# A nanobody against a Nitratireductor response regulator

The target is a response regulator from Nitratireductor, possibly a single domain of it.

Target sequence: MKQKLLDGLQIMLVEEEALIAMDMEQLCYDNGAARVVTFGTLSSAAAHAATASVDAAILDIRLQGQWATELGHTLAARQVPFIFATSYTDAEPIFTEFPGAIIVPKPYSDTELMQALVQATRTVRSRESS

Starting nanobody, numbered sequentially rather than by an antibody scheme: QVQLVESGGGLVQAGGSLRLSCVVSGSTFSTKTVGWYRQAPGKQRELVAAISPSGYTAYVDSVKGRFTISKDNAKKTVYLQMNSLKPEDTADYFCNLLVGLGRGLGVWGQGTQVTVSS

The two are predicted to dock like this:
Amino acid sequence: MKQKLLDGLQIMLVEEEALIAMDMEQLCYDNGAARVVTFGTLSSAAAHAATASVDAAILDIRLQGQWATELGHTLAARQVPFIFATSYTDAEPIFTEFPGAIIVPKPYSDTELMQALVQATRTVRSRESS
Amino acid sequence: QVQLVESGGGLVQAGGSLRLSCVVSGSTFSTKTVGWYRQAPGKQRELVAAISPSGYTAYVDSVKGRFTISKDNAKKTVYLQMNSLKPEDTADYFCNLLVGLGRGLGVWGQGTQVTVSS
Repeated sequence: MKQKLLDGLQIMLVEEEALIAMDMEQLCYDNGAARVVTFGTLSSAAAHAATASVDAAILDIRLQGQWATELGHTLAARQVPFIFATSYTDAEPIFTEFPGAIIVPKPYSDTELMQALVQATRTVRSRESS
Repeated sequence: QVQLVESGGGLVQAGGSLRLSCVVSGSTFSTKTVGWYRQAPGKQRELVAAISPSGYTAYVDSVKGRFTISKDNAKKTVYLQMNSLKPEDTADYFCNLLVGLGRGLGVWGQGTQVTVSS
């Protein structure tokens, strides 16, 4: 039996547009996530990211006029894989802070988003094999 | 088999309130987004509000600030609190689980009629 892409994982989503966030959340559950926690603001996301168990995250790069830079650094420091899913171009300054981060431009397909998230988790794990 | 049973509709004066309930039977409630929809005579069914498994909510602009969606996971029930009702809110109200392109699992309930009089 083929295991689902996110089987058993705890996923964090950070997206200010509610219907987009719900679509992302549903997509994660459809792909086997055990728990998904969704935030529409950086402050609520940051509080969760500082202490909670998170296996992978999907972030927009800017919410309510604020860059997700500090949130990204919190996740990176805890070795939580994450991707950016965003309308912004790859030239934005935040991407220089995270040069290896996978960026999924909006609009994206379900497949693009899920494959990017899985790739991010594999990149962190495969670091040990080198 | 997933079944959804709507209740709580009725006749109410403009400015009044109603609370709708959607009891979901079946095994997947905790991992599915539930939406409340409405259908006025001669109109297409439209999404009104939705709540995700994590409790994240969305509303269409015409009801923001007036309607509140919530859920009780233990009771497998989703609620729609409707305040400041307007005649334009008159419709049959339905709940459904959202999967894929919003089709649900092929399970629409009978709905519950809300009639708002002037």

All structures and changes in binding described here come from computation, not measurement.

## CDR1 and CDR2 along the target helix

Trial 1 swaps the binder's Ile51 to Arg. Set against the starting design, the variant is predicted to be a stronger binder. Both side chains only graze the target's Met22, although the binder's Thr33 now rests against that methionine. The benefit may be indirect, since the contacts at position 51 do not explain it. This variant becomes the running best.

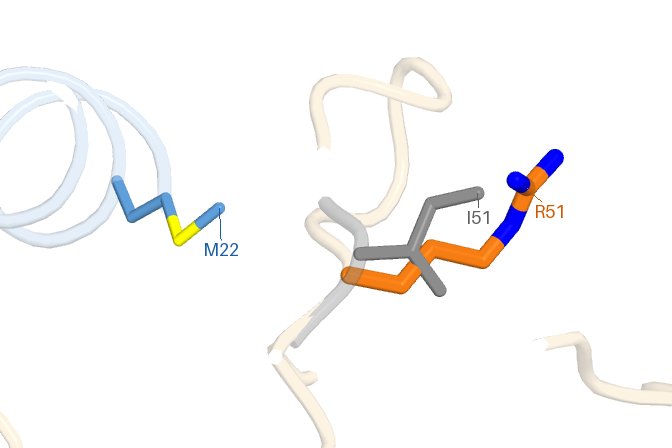
Ile51 to Arg beside Met22, with the old side chain gray, the new one orange and the target blue. Dashes in these pictures mark polar contacts in a single prediction; the text counts only contacts that most of the models share.

Trial 2 combines Lys32 to Arg with Pro53 to Asp, and shows far poorer predicted binding. Arg32 lies against the target's Gln26 but lacks the lysine's salt bridge to Asp30. Asp53 gains a salt bridge to the target's Arg35 and a hydrogen bond to Tyr29, yet brings negative charge close to Glu25, where proline was neutral. The binder's Thr31 and Leu101 also lose backbone hydrogen bonds. Repulsion may contribute, though neither swap is tested alone.

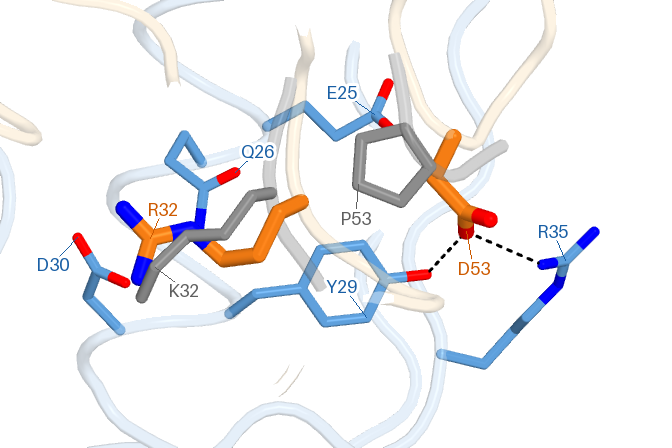
Lys32 to Arg and Pro53 to Asp, with target residues Glu25, Gln26, Tyr29, Asp30 and Arg35.

For trial 3, Tyr56 to Val with Ala58 to Tyr, binding is expected to rise. Valine keeps the old ring's contacts with the target's Ala18, Met22 and Thr38, giving up Ala21. Tyr58 settles against the target's Leu19, whereas alanine only brushed Ala18 and Met22, and the binder's Ser54 gains a hydrogen bond to Thr38. Moving the bulk from position 56 to 58 plausibly fits this largely nonpolar patch better. Both swaps are kept.

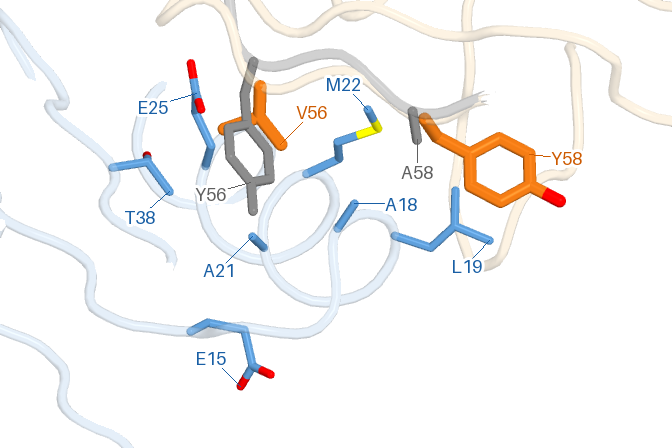
Tyr56 to Val and Ala58 to Tyr, with target residues including Ala18, Leu19, Met22 and Thr38.

## Around the target's Glu25 and Asp23

Trial 4 assesses Ser52 to Lys with Leu101 to Ile, and modelled binding is far weaker than that of the running best. Before the swaps, Ser52 hydrogen-bonds to the target's Glu25, and Leu101 makes a backbone hydrogen bond to its Asp23. The variant cannot be placed reliably, so its contacts are unknown. Lysine complements glutamate in charge, but may be too long for the space serine occupies.

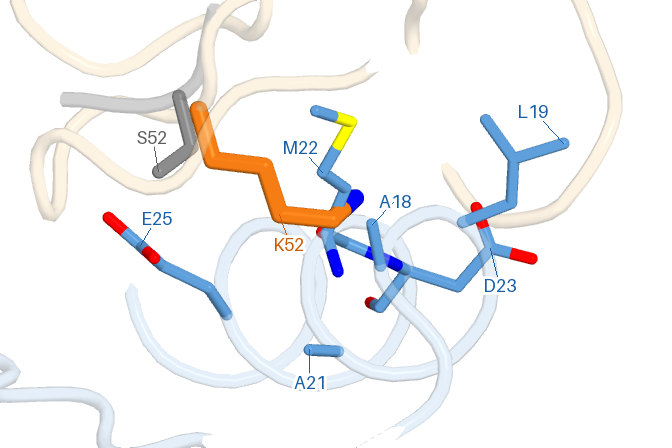
Ser52 to Lys, overlaid on the running best's pose near target Met22 and Glu25.

Trial 5 pairs Ser52 to Arg with Gly100 to Lys. Against the running best, this is a much weaker predicted binder. Gly100 sits at the fringe of the target's Asp23, so both swaps add positive charge near acids, yet no dependable bound structure emerges. Opposite charges apparently do not suffice without a suitable fit.

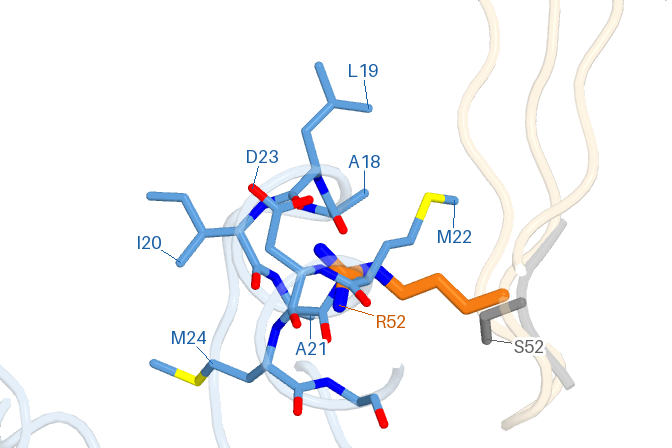
Ser52 to Arg, overlaid on the running best's pose along target residues Ala18 through Glu25.

Trial 6, Thr31 to Ile with Ser52 to Arg, shows much poorer computed binding. Thr31 ordinarily leans on the target's Tyr29 and forms a backbone hydrogen bond with Gln26. Isoleucine could in principle do both, but the variant's placement is too uncertain to tell. Arg52, shared with the previous trial, is the likelier cause.

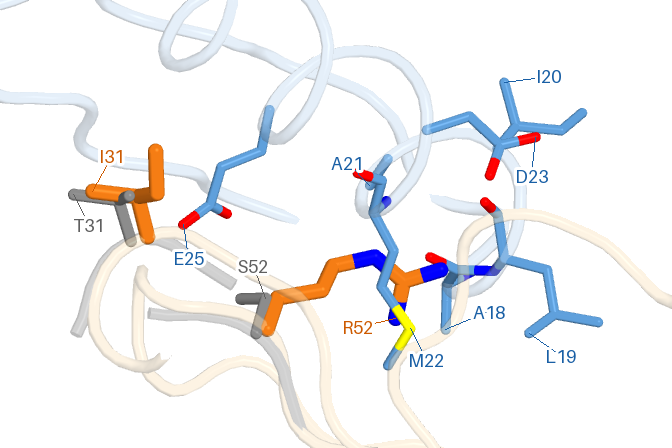
Thr31 to Ile and Ser52 to Arg, overlaid on the running best's pose with target Met22 and Glu25.

With Ser54 to Glu and Leu101 to Phe in trial 7, binding is expected to fall steeply. Phe101 preserves the backbone bond to the target's Asp23. Glu54 trades serine's hydrogen bonds to the target's Glu25 and Thr38 for one to Tyr29. The binder's Thr31 also loses its contacts, and Lys32 its salt bridge. A longer, acidic side chain beside Glu25 may disturb both CDR2 and CDR1.

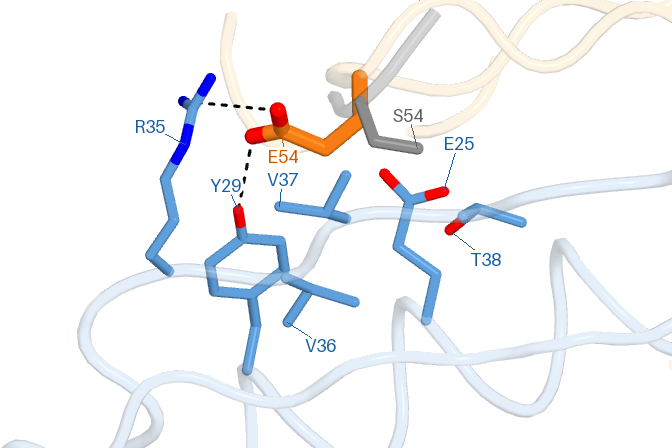
Ser54 to Glu among target residues including Glu25, Tyr29, Arg35 and Thr38.

Trial 8 examines Ser52 to Tyr with Leu98 to Phe, whose predicted binding is far weaker than the running best's. Aromatic rings replace a small hydrogen-bond partner of the target's Glu25 and a leucine that scarcely reaches Met22. No trustworthy complex results, so crowding is only a possible explanation.

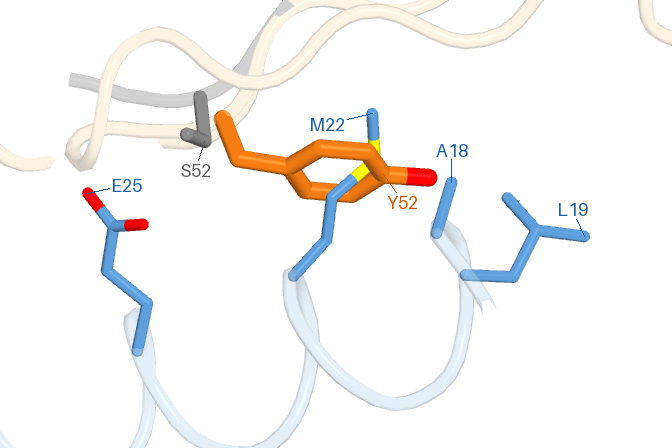
Ser52 to Tyr, overlaid on the running best's pose near target Ala18, Leu19, Met22 and Glu25.

## The target's aspartates and nonpolar patch

Trial 9 swaps Lys32 to Arg and Leu98 to Gly. Compared with the running best, the variant is modelled as a stronger binder. Arg32 keeps the salt bridge to the target's Asp30 and adds contact with Gln26, which Gly98 only skims. In CDR3, Leu101 loses its backbone bond to the target's Asp23, while Arg103 gains salt bridges to Asp23 and Asp110. Glycine may let the loop rearrange, though the credit cannot be divided between the swaps. Both are carried forward.

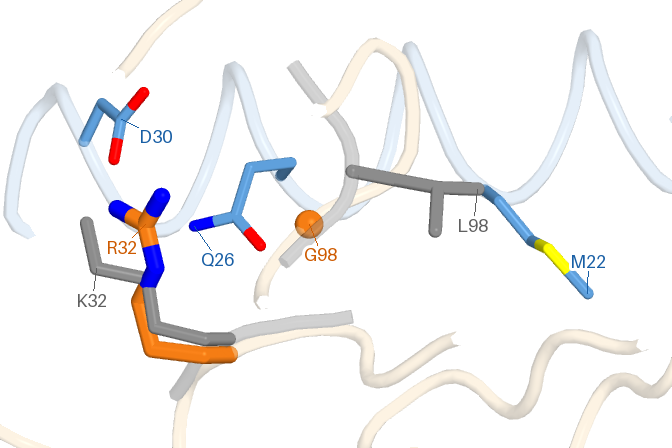
Lys32 to Arg and Leu98 to Gly, with target Met22, Gln26 and Asp30.

Trial 10, Tyr58 to His, shows far poorer predicted binding. Tyrosine covers the target's Leu19 and Met22, whereas histidine finds no lasting partner and the nanobody sits differently. This lone swap suggests that a smaller, more polar ring serves the nonpolar patch badly.

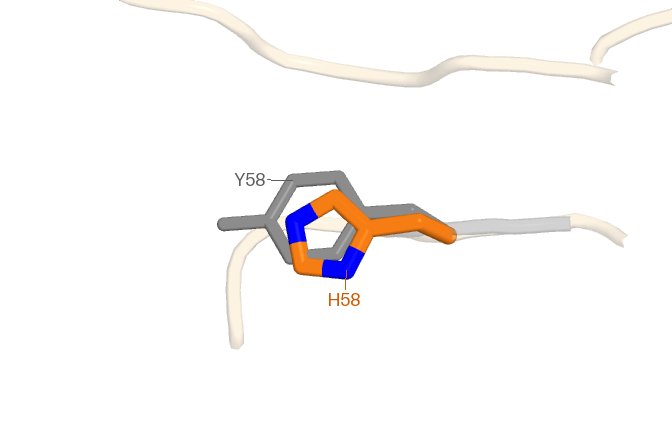
Tyr58 to His, with the earlier binder overlaid on the variant's pose and no target residue near enough to draw.

For Ser52 to Lys with Val56 to Ile, in trial 11, the prediction is a sharp fall in binding. Isoleucine adds just one carbon to a side chain nestled against the target's Ala18, Met22 and Thr38. No reliable arrangement is found, and suspicion falls mainly on the more drastic replacement of Ser52.

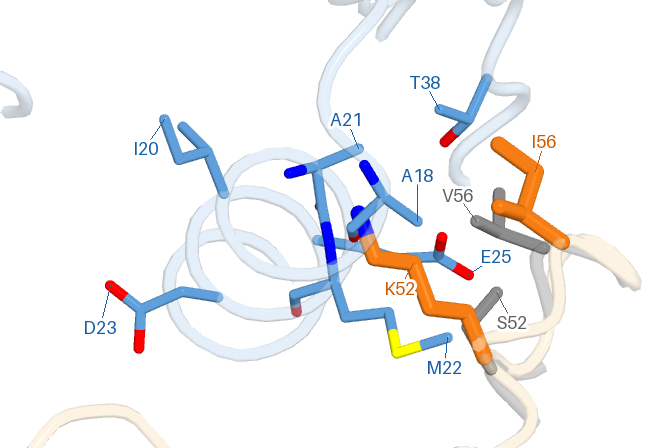
Ser52 to Lys and Val56 to Ile, overlaid on the running best's pose near target Ala18, Met22, Glu25 and Thr38.

Trial 12 swaps Arg103 to Asn, giving a much weaker predicted binder than the running best. Short, neutral asparagine cannot reproduce the salt bridges to the target's Asp23 and Asp110. It meets the target's Pro107 instead, and the nanobody shifts.

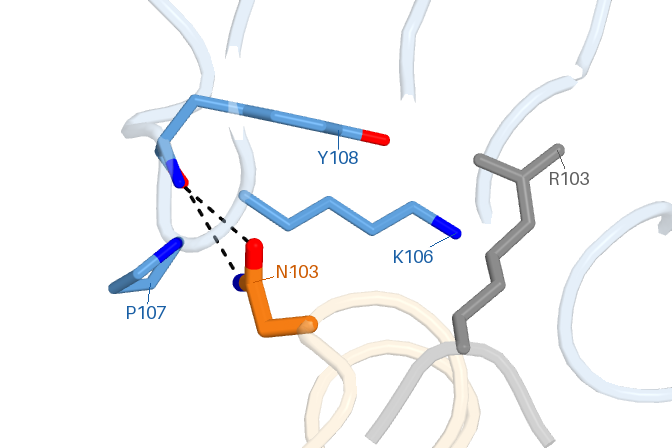
Arg103 to Asn in the variant's pose, beside target Lys106, Pro107 and Tyr108.

Trial 13, Arg103 to Gly, shows far poorer modelled binding. The same salt bridges vanish, glycine hardly reaches the target's Lys106, and the binding arrangement changes. Together, the two single swaps suggest that arginine's reach and charge anchor CDR3.

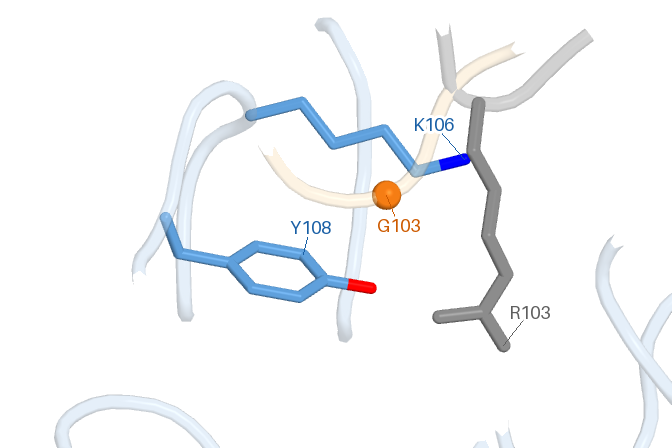
Arg103 to Gly in the variant's pose, beside target Lys106 and Tyr108.

## The helix face from Leu19 to Tyr29

For trial 14, Ser52 to Lys with Pro53 to Tyr, binding is expected to drop greatly. The compact serine and proline fit against the target's Glu25, with proline also meeting Tyr29. Enlarging both may overfill this spot, but the variant has no credible placement from which to judge.

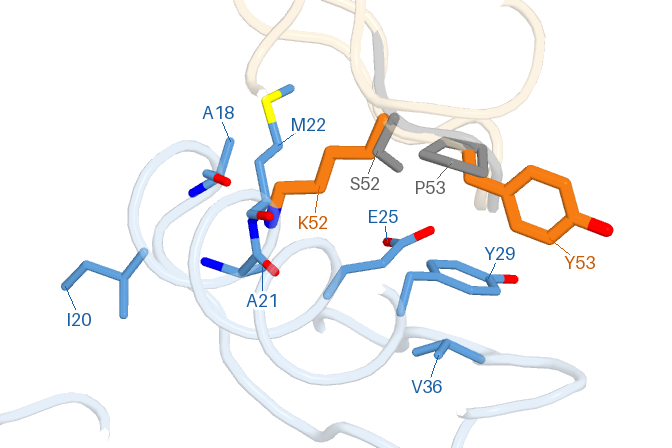
Ser52 to Lys and Pro53 to Tyr, overlaid on the running best's pose near target Met22, Glu25 and Tyr29.

Trial 15 assesses Ser52 to Thr with Tyr58 to Arg, and computed binding is far below that of the running best. In an altered pose, Thr52 touches the target's Met22 rather than bonding to Glu25. Arg58 retains Met22 and forms a salt bridge to Glu25, but leaves Leu19. Even threonine's extra methyl may be unwelcome, although losing Tyr58 could account for the result by itself.

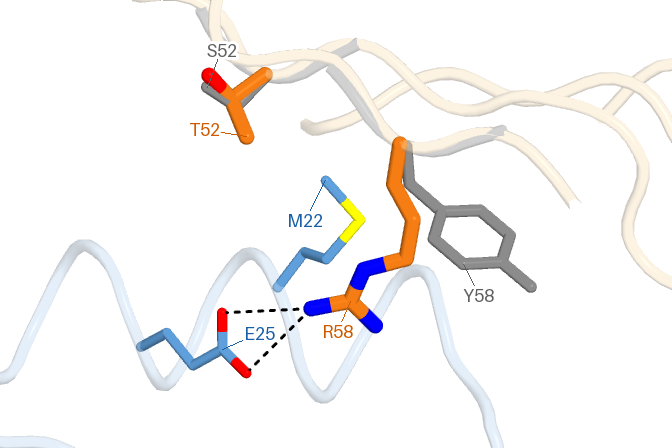
Ser52 to Thr and Tyr58 to Arg in the variant's pose, with target Met22 and Glu25.

Trial 16 joins Thr31 to Lys with Gly98 to Pro, yielding a weaker predicted binder than the running best. The nanobody repositions, with Pro98 against the target's Leu19, Ile20 and Asp23. Lys31 merely brushes Asp23, losing threonine's hold on Gln26 and Tyr29. The new contacts apparently do not repay that loss.

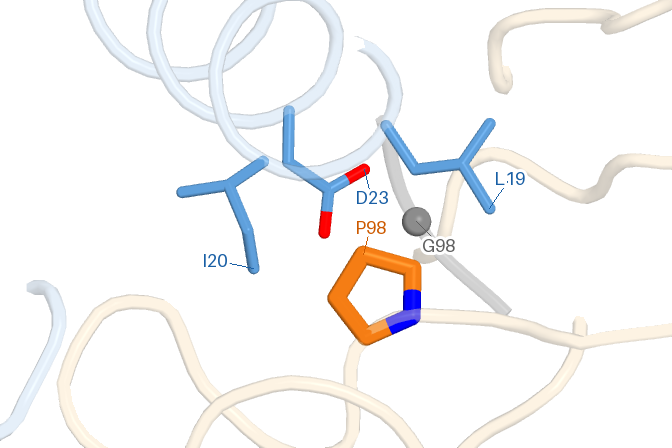
Gly98 to Pro in the variant's pose, with target Leu19, Ile20 and Asp23.

Trial 17, Thr31 to Asp with Ser54 to Pro, shows much poorer predicted binding. Its bound geometry is unresolved. Proline lacks serine's hydroxyl and backbone NH, so it probably forfeits the hydrogen bonds to the target's Glu25 and Thr38. Asp31 also adds negative charge facing an already acidic surface.

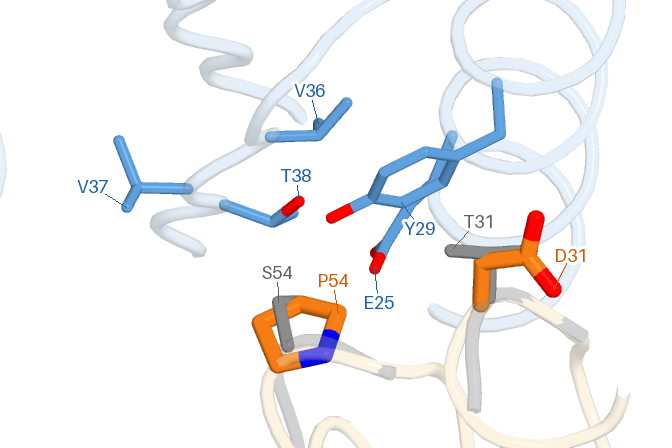
Thr31 to Asp and Ser54 to Pro, overlaid on the running best's pose near target Glu25, Tyr29 and Thr38.

## The whole interface

The best design overall comes from trial 9 and is predicted to bind far better than the start. It carries Lys32 to Arg, Ile51 to Arg, Tyr56 to Val, Ala58 to Tyr and Leu98 to Gly.

Final sequence: QVQLVESGGGLVQAGGSLRLSCVVSGSTFSTRTVGWYRQAPGKQRELVAARSPSGVTYYVDSVKGRFTISKDNAKKTVYLQMNSLKPEDTADYFCNLGVGLGRGLGVWGQGTQVTVSS

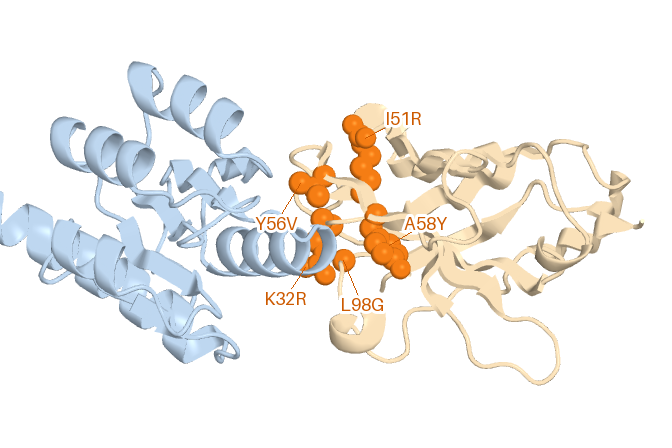
The final complex, with the target pale blue, the binder pale orange and side chains that differ from the start as orange spheres.

The predictions favor a compact Ser52, Pro53 and Ser54 around the target's Glu25, with the serines supplying hydrogen bonds. Over the target's Ala18, Leu19 and Met22, they favor a modest nonpolar side chain at binder position 56 and a large aromatic one at 58. They also favor Thr31 against the target's Gln26 and Tyr29, Arg32 at its Asp30, and Arg103 spanning its Asp23 and Asp110, accompanied by a flexible Gly98.

The clearest changes to avoid are the tested replacements of Tyr58 and Arg103, where single swaps sharply lower predicted binding. Larger residues at 52, acids at 53 or 54, and proline at 54 are also disfavored, though that evidence comes only from paired swaps. On this acidic surface, positive charge appears to help only where there is room for it.